The target is competence damage-inducible protein A from Candidatus Mesenet.

Target sequence: MLDQDILNKALACYKKIKESNFKIAIAESCSGGLLSFLFTTAAGASTILDCAFVTYSNDSKSKILGVQEETLRNYGAVSKEVANEMACGALLRSNANIAVAITGIAGPGGGSSCKPVGLVYISCMLSKVNIDCKEYHFNYDDRNKIQVAAADAALDFILDRVENA

Starting binder sequence: MSKIIKKIAEAILKAFDNGSDDDDELLSILLRQFKDAVEEFIKTGTPDDVEEAKSFKKILKKIDNNNPEEVRKLLKKYLK

All structures and binding effects described here are computed, not measured.

## Step 1: I4V

I4V leaves predicted affinity about the same. In the binder's first helix, I4 rests against target L92 and R93, whereas valine, one carbon smaller, only grazes L92. That packing seems to contribute little. The starting design remains the reference, the best design so far and the one each step builds on.

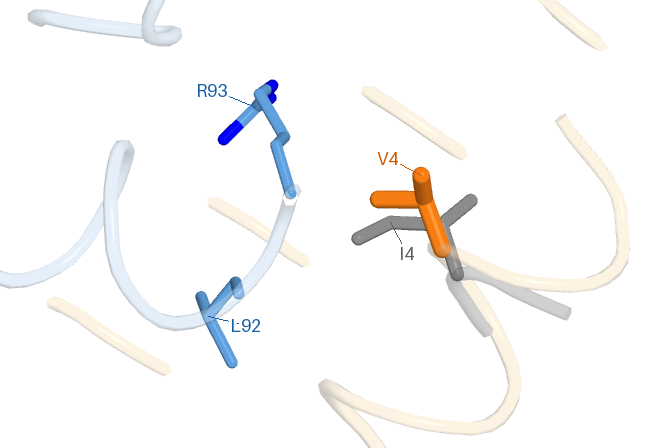
I4V beside target L92 and R93, with the old side chain gray, the new one orange and target residues blue. Each close-up shows one of several predicted models, with close polar atoms joined by dashes; a bond that most other predictions lack is treated as absent in the text.

## Step 2: D36Q

D36Q is predicted to be harmless but brings no gain, so it is not kept. On the second helix, aspartate and glutamine both hydrogen-bond to target Q68, and glutamine also touches G66. The bond apparently needs no negative charge.

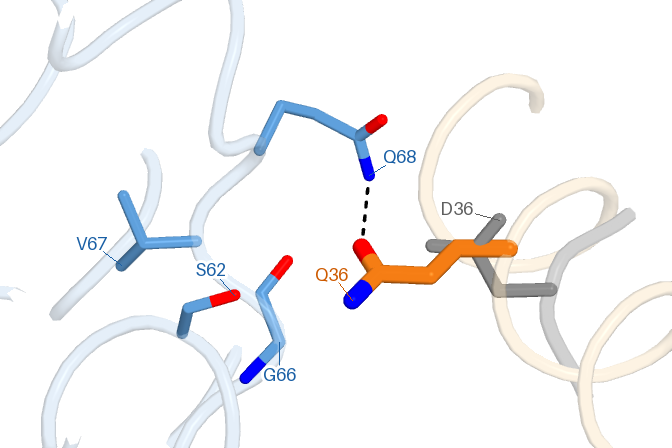
D36Q with target G66 and Q68.

## Step 3: E25F

With E25F, predicted affinity decreases. The binder's E25 forms a salt bridge with target K80 and a hydrogen bond with N84. Phenylalanine can make neither and simply lies against N84, while binder I29 loses its own contact there. The ring alone seems a poor exchange for these interactions, and the reference keeps glutamate.

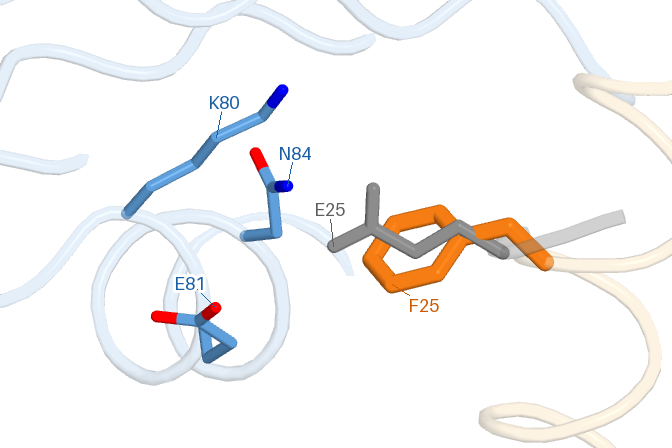
E25F with target K80, E81 and N84.

## Step 4: E25Q/L26K/L30F

The modelled interaction is about as strong with E25Q/L26K/L30F as without, and the reference stands. Q25 gives up glutamate's salt bridge and hydrogen bond. Binder L26 sits among target M125, V129 and I131; lysine retains the M125 contact and hydrogen-bonds to the V129 backbone. F30 keeps leucine's contacts with target C88 and L92 and adds M125. Elsewhere, binder D22 meets target N130, and binder K14 leaves V129. Gains and losses may cancel.

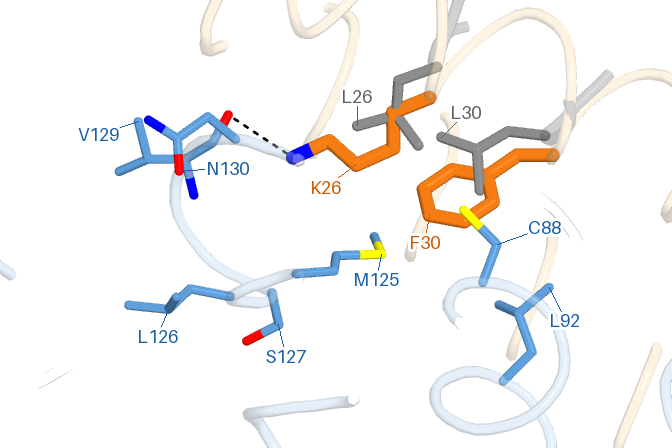
L26K and L30F with target C88, L92, M125 and V129.

## Step 5: L26E

The L26E variant is predicted to bind far worse and is discarded. It cannot be placed reliably on the target, so any explanation rests on the old contacts. A carboxylate is probably costly to bury among target M125, V129 and I131. Lysine, tolerated alongside other mutations in step 4, has a longer hydrocarbon stem and can donate a hydrogen bond to the backbone.

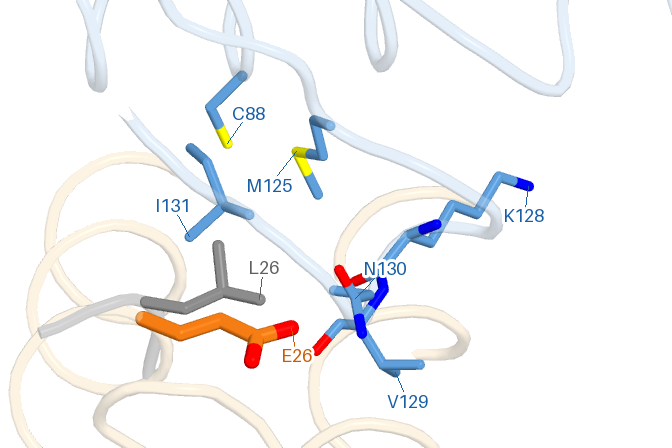
L26E overlaid on the reference pose, with target M125, V129 and I131.

## Step 6: K14H/N18I/I29N

K14H/N18I/I29N makes the modelled interface deteriorate sharply, and none of the three is kept. No dependable binding arrangement emerges. In the reference, binder K14 touches target V129, N18 just brushes it, and I29 lies against target N84, E85 and C88. Putting a polar amide in place of the well-packed isoleucine is a plausible cause, but this step cannot separate the mutations.

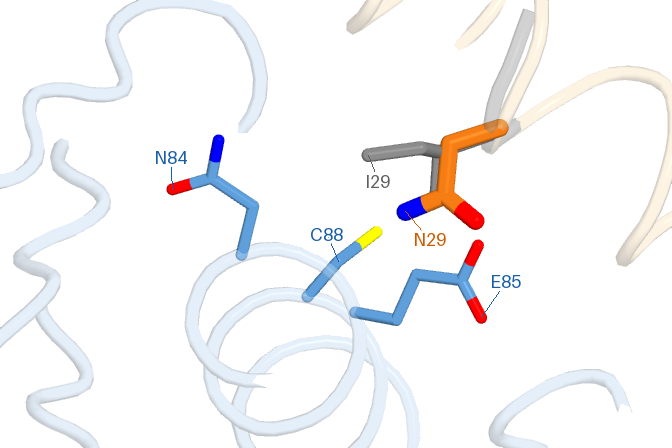
I29N overlaid on the reference pose, with target N84, E85 and C88.

## Step 7: Q33T

Predicted affinity decreases steeply with Q33T, which is rejected. Binder Q33 hydrogen-bonds to target R93 and to the backbone of L65 and G66, while fitting against G66 and L92. Threonine is polar too, but is probably too short to span these partners. The variant's position on the target is uncertain.

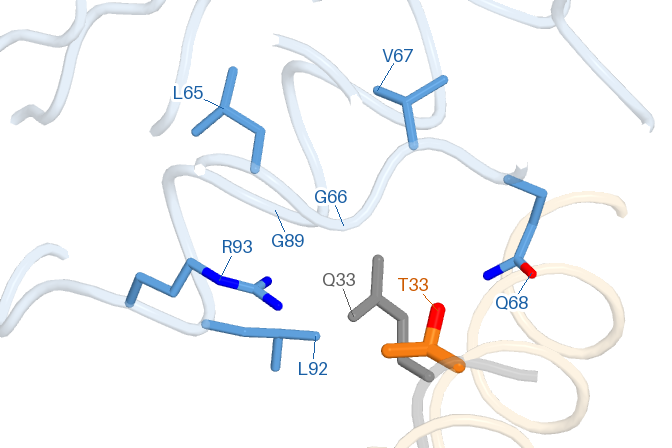
Q33T with target L65, G66, L92 and R93.

## Step 8: Q33I

Q33I is also predicted to be very harmful, again with no trustworthy placement. Isoleucine offers hydrophobic surface that might suit target L92, but its side chain cannot form hydrogen bonds. Together, the two substitutions suggest that this site needs both glutamine's reach and its amide. Q33 stays.

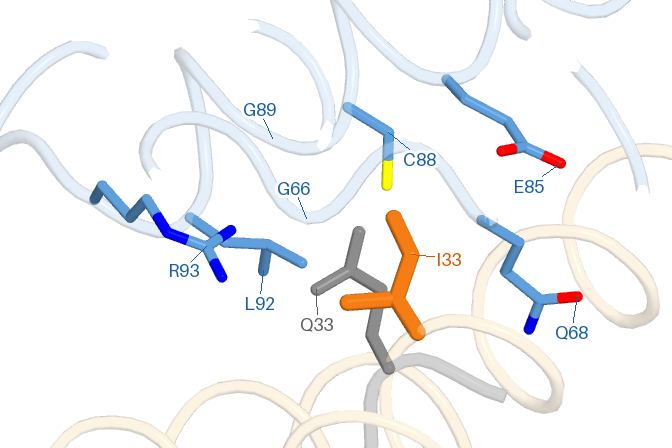
Q33I with target G66, G89, L92 and R93.

## Step 9: E25Y

The modelled interaction gets stronger with E25Y, and this variant becomes the reference. Tyrosine gives up the salt bridge to target K80, but both lies against N84 and hydrogen-bonds to it. Binder I29 loses its N84 contact, as it does with E25F. Since the two aromatic residues differ only by a hydroxyl, that group probably explains tyrosine's advantage over phenylalanine.

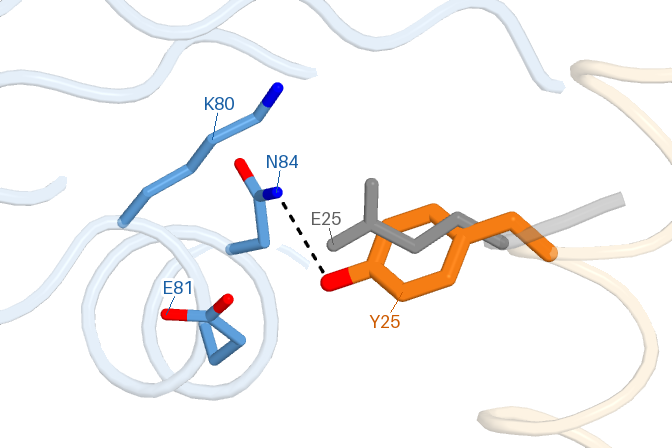
E25Y with target K80, E81 and N84.

## Step 10: I4V/K7M/L30Y

With I4V/K7M/L30Y, the design is predicted to bind much worse, so the reference is unchanged. V4 keeps target R93 but loses L92. M7 cannot make lysine's hydrogen bond to the target S94 backbone and only skims the surface. Y30 retains L92, adds target M125 and K128, and bonds to the K128 backbone.

I4V alone is neutral in step 1, which points toward the lost lysine bond or the cost of fitting a hydroxyl into a largely hydrophobic site. Neither is tested alone.

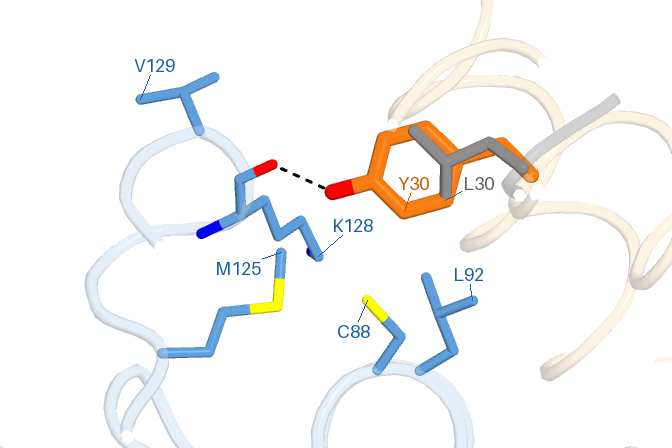
L30Y with target L92, M125 and K128.

## Step 11: A11F

A11F increases predicted affinity and is carried forward. The binder's small alanine scarcely reaches target L92 and V129, whereas phenylalanine settles against L91, L92, M125 and S127. The ring likely covers hydrophobic surface that alanine leaves unused, and as the only mutation it can be credited with the gain.

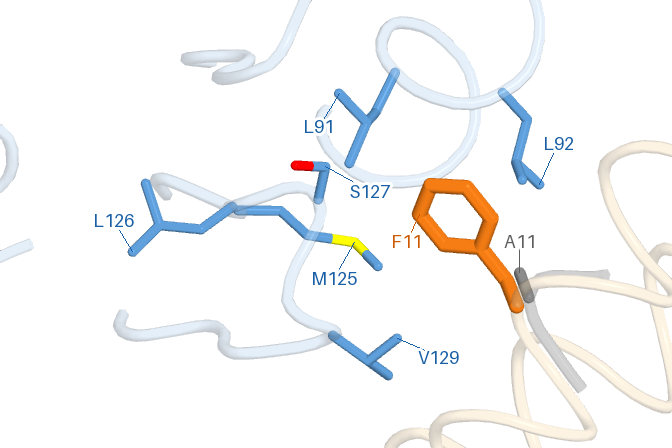
A11F with target L91, L92, M125 and S127.

## Step 12: I29K

The modelled interaction gets far weaker with I29K, and isoleucine is retained. Binder I29 rests on target E85 and C88. Lysine might look like a partner for E85, yet the variant finds no convincing bound position. As with the combination containing I29N, the result is consistent with a need for hydrophobic packing here.

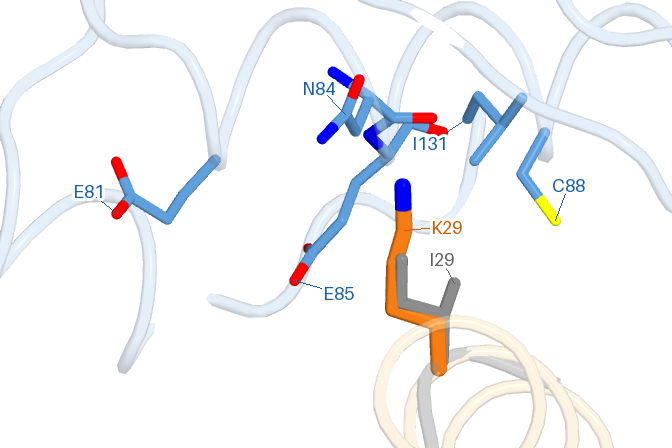
I29K overlaid on the reference pose, with target N84, E85 and C88.

## Step 13: I8A/E51R/K62A

I8A/E51R/K62A is predicted to be helpful, and all three mutations enter the reference. A8 still touches target L92, as isoleucine does. Binder L30 regains a contact with target C88, while binder I4 loses L92. Positions 51 and 62, on the third helix, have no lasting contact with the target before or after. The smaller residue at 8 may let the helices settle differently, but the contacts do not clearly explain the gain.

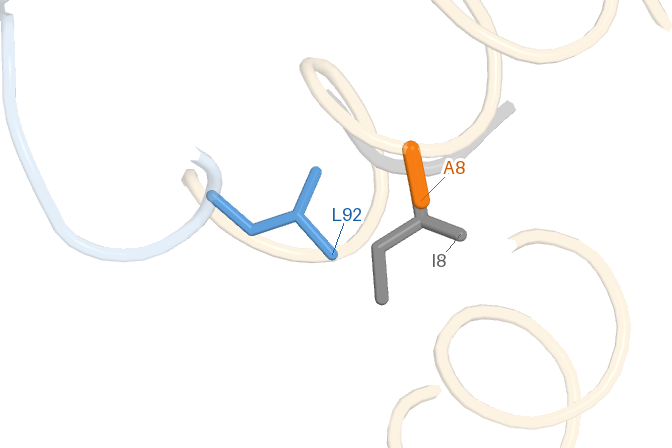
I8A with target L92.

## Step 14: E10R/K14T/S28R

Predicted affinity holds roughly steady with E10R/K14T/S28R, which is not adopted. T14 keeps lysine's contact with target V129 and adds K128, and binder K7 gains a hydrogen bond to the target A96 backbone. Neither the old nor the new residues at 10 and 28 engage the target consistently. Added contacts need not bring a better prediction.

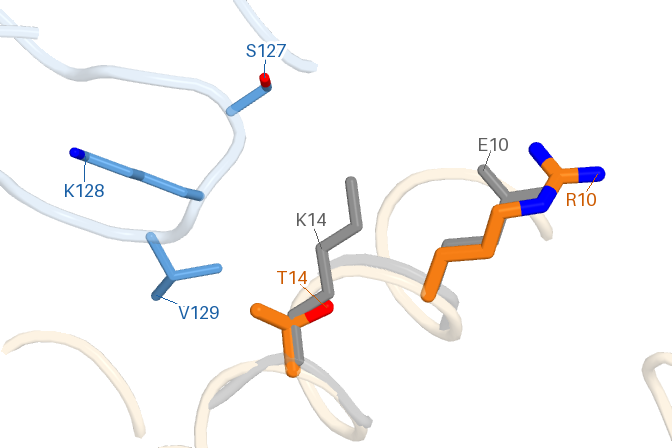
K14T and E10R with target S127, K128 and V129.

## Step 15: Y25G

Y25G is predicted to bind about as well as the reference, which keeps tyrosine. Glycine loses the packing and hydrogen bond with target N84, but binder I29 recovers its contact there, perhaps compensating. This tempers the lesson of step 9: an aromatic ring at 25 seems to benefit from a hydroxyl, but in this background the ring is dispensable.

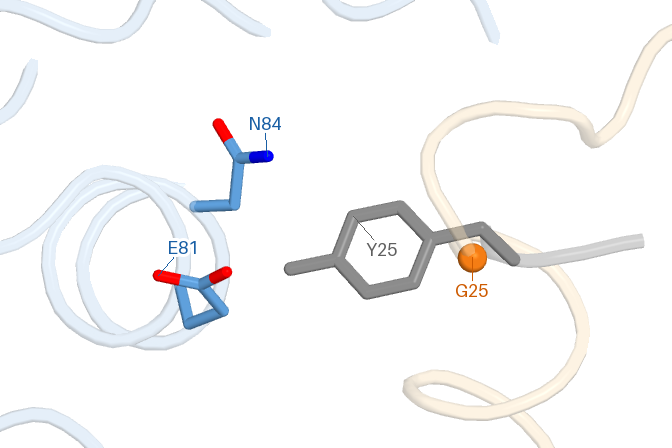
Y25G with target E81 and N84.

## Step 16: S2L/A15L/N18R

The modelled interface improves with S2L/A15L/N18R, making this the new reference. L15 presses against target V129, which alanine hardly reaches. R18 preserves asparagine's hydrogen bond to the target K128 backbone and adds one to that of V129. Position 2 makes no stable target contact either way.

Binder K7 and K14 also gain bonds to the backbone of target A96 and S127, respectively, while binder L26 loses a contact with target N130. A closer fit around V129 probably helps, although no single mutation can be credited.

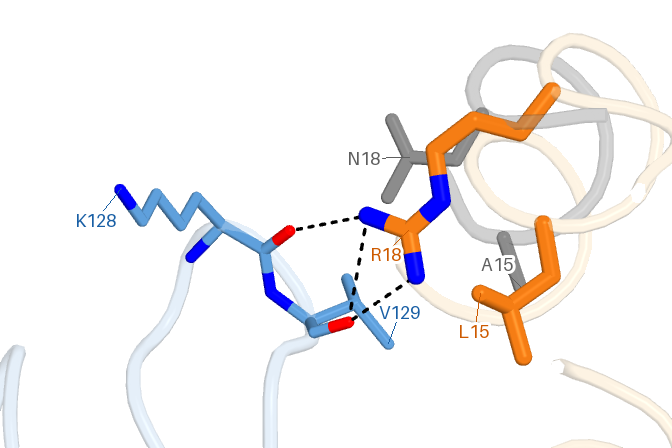
N18R and A15L with target K128 and V129.

## The resulting design

The best design overall is the one from step 16, carrying S2L/A11F/A15L/N18R/E25Y together with I8A/E51R/K62A. It is predicted to bind far better than the starting design, and its interface is modelled with confidence.

Final binder sequence: MLKIIKKAAEFILKLFDRGSDDDDYLLSILLRQFKDAVEEFIKTGTPDDVREAKSFKKILKAIDNNNPEEVRKLLKKYLK

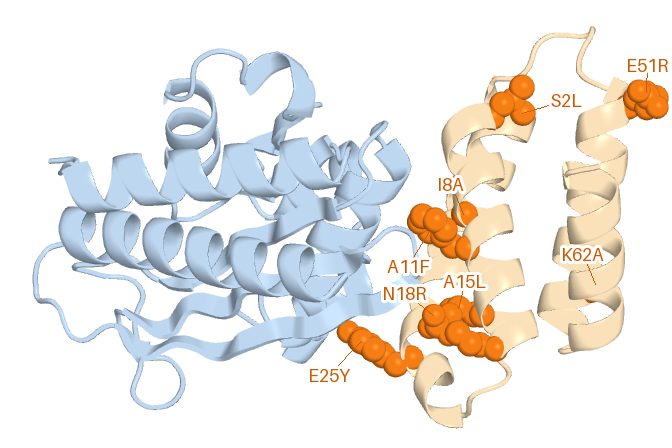
The final complex, with the target pale blue, the binder pale orange and side chains that differ from the start as orange spheres.

## What this target wants

The predictions favor two binder helices covering the hydrophobic surface formed by target C88, L91, L92, M125, V129 and I131. On the second helix, that means nonpolar side chains such as L26, I29 and L30. On the first, it means a large hydrophobic residue at 11, where phenylalanine helps on its own. A small A8 and a larger L15 are supported only as parts of combinations.

Around this patch, the favored design uses long polar side chains to bond with the target's backbone. Binder Q33, reaching target L65 and G66, has the clearest support, and K7, K14 and R18 play a similar role along the first helix. Binder positions 4, 25 and 36 are more forgiving, although at 25 tyrosine is preferred to glutamate, and glutamate to phenylalanine.

The predictions argue against a negative charge at binder position 26, lysine at 29, and short, branched replacements for Q33. Asparagine at 29, methionine at 7 and tyrosine at 30 also deserve caution, though each appears only within a combination predicted to be very harmful.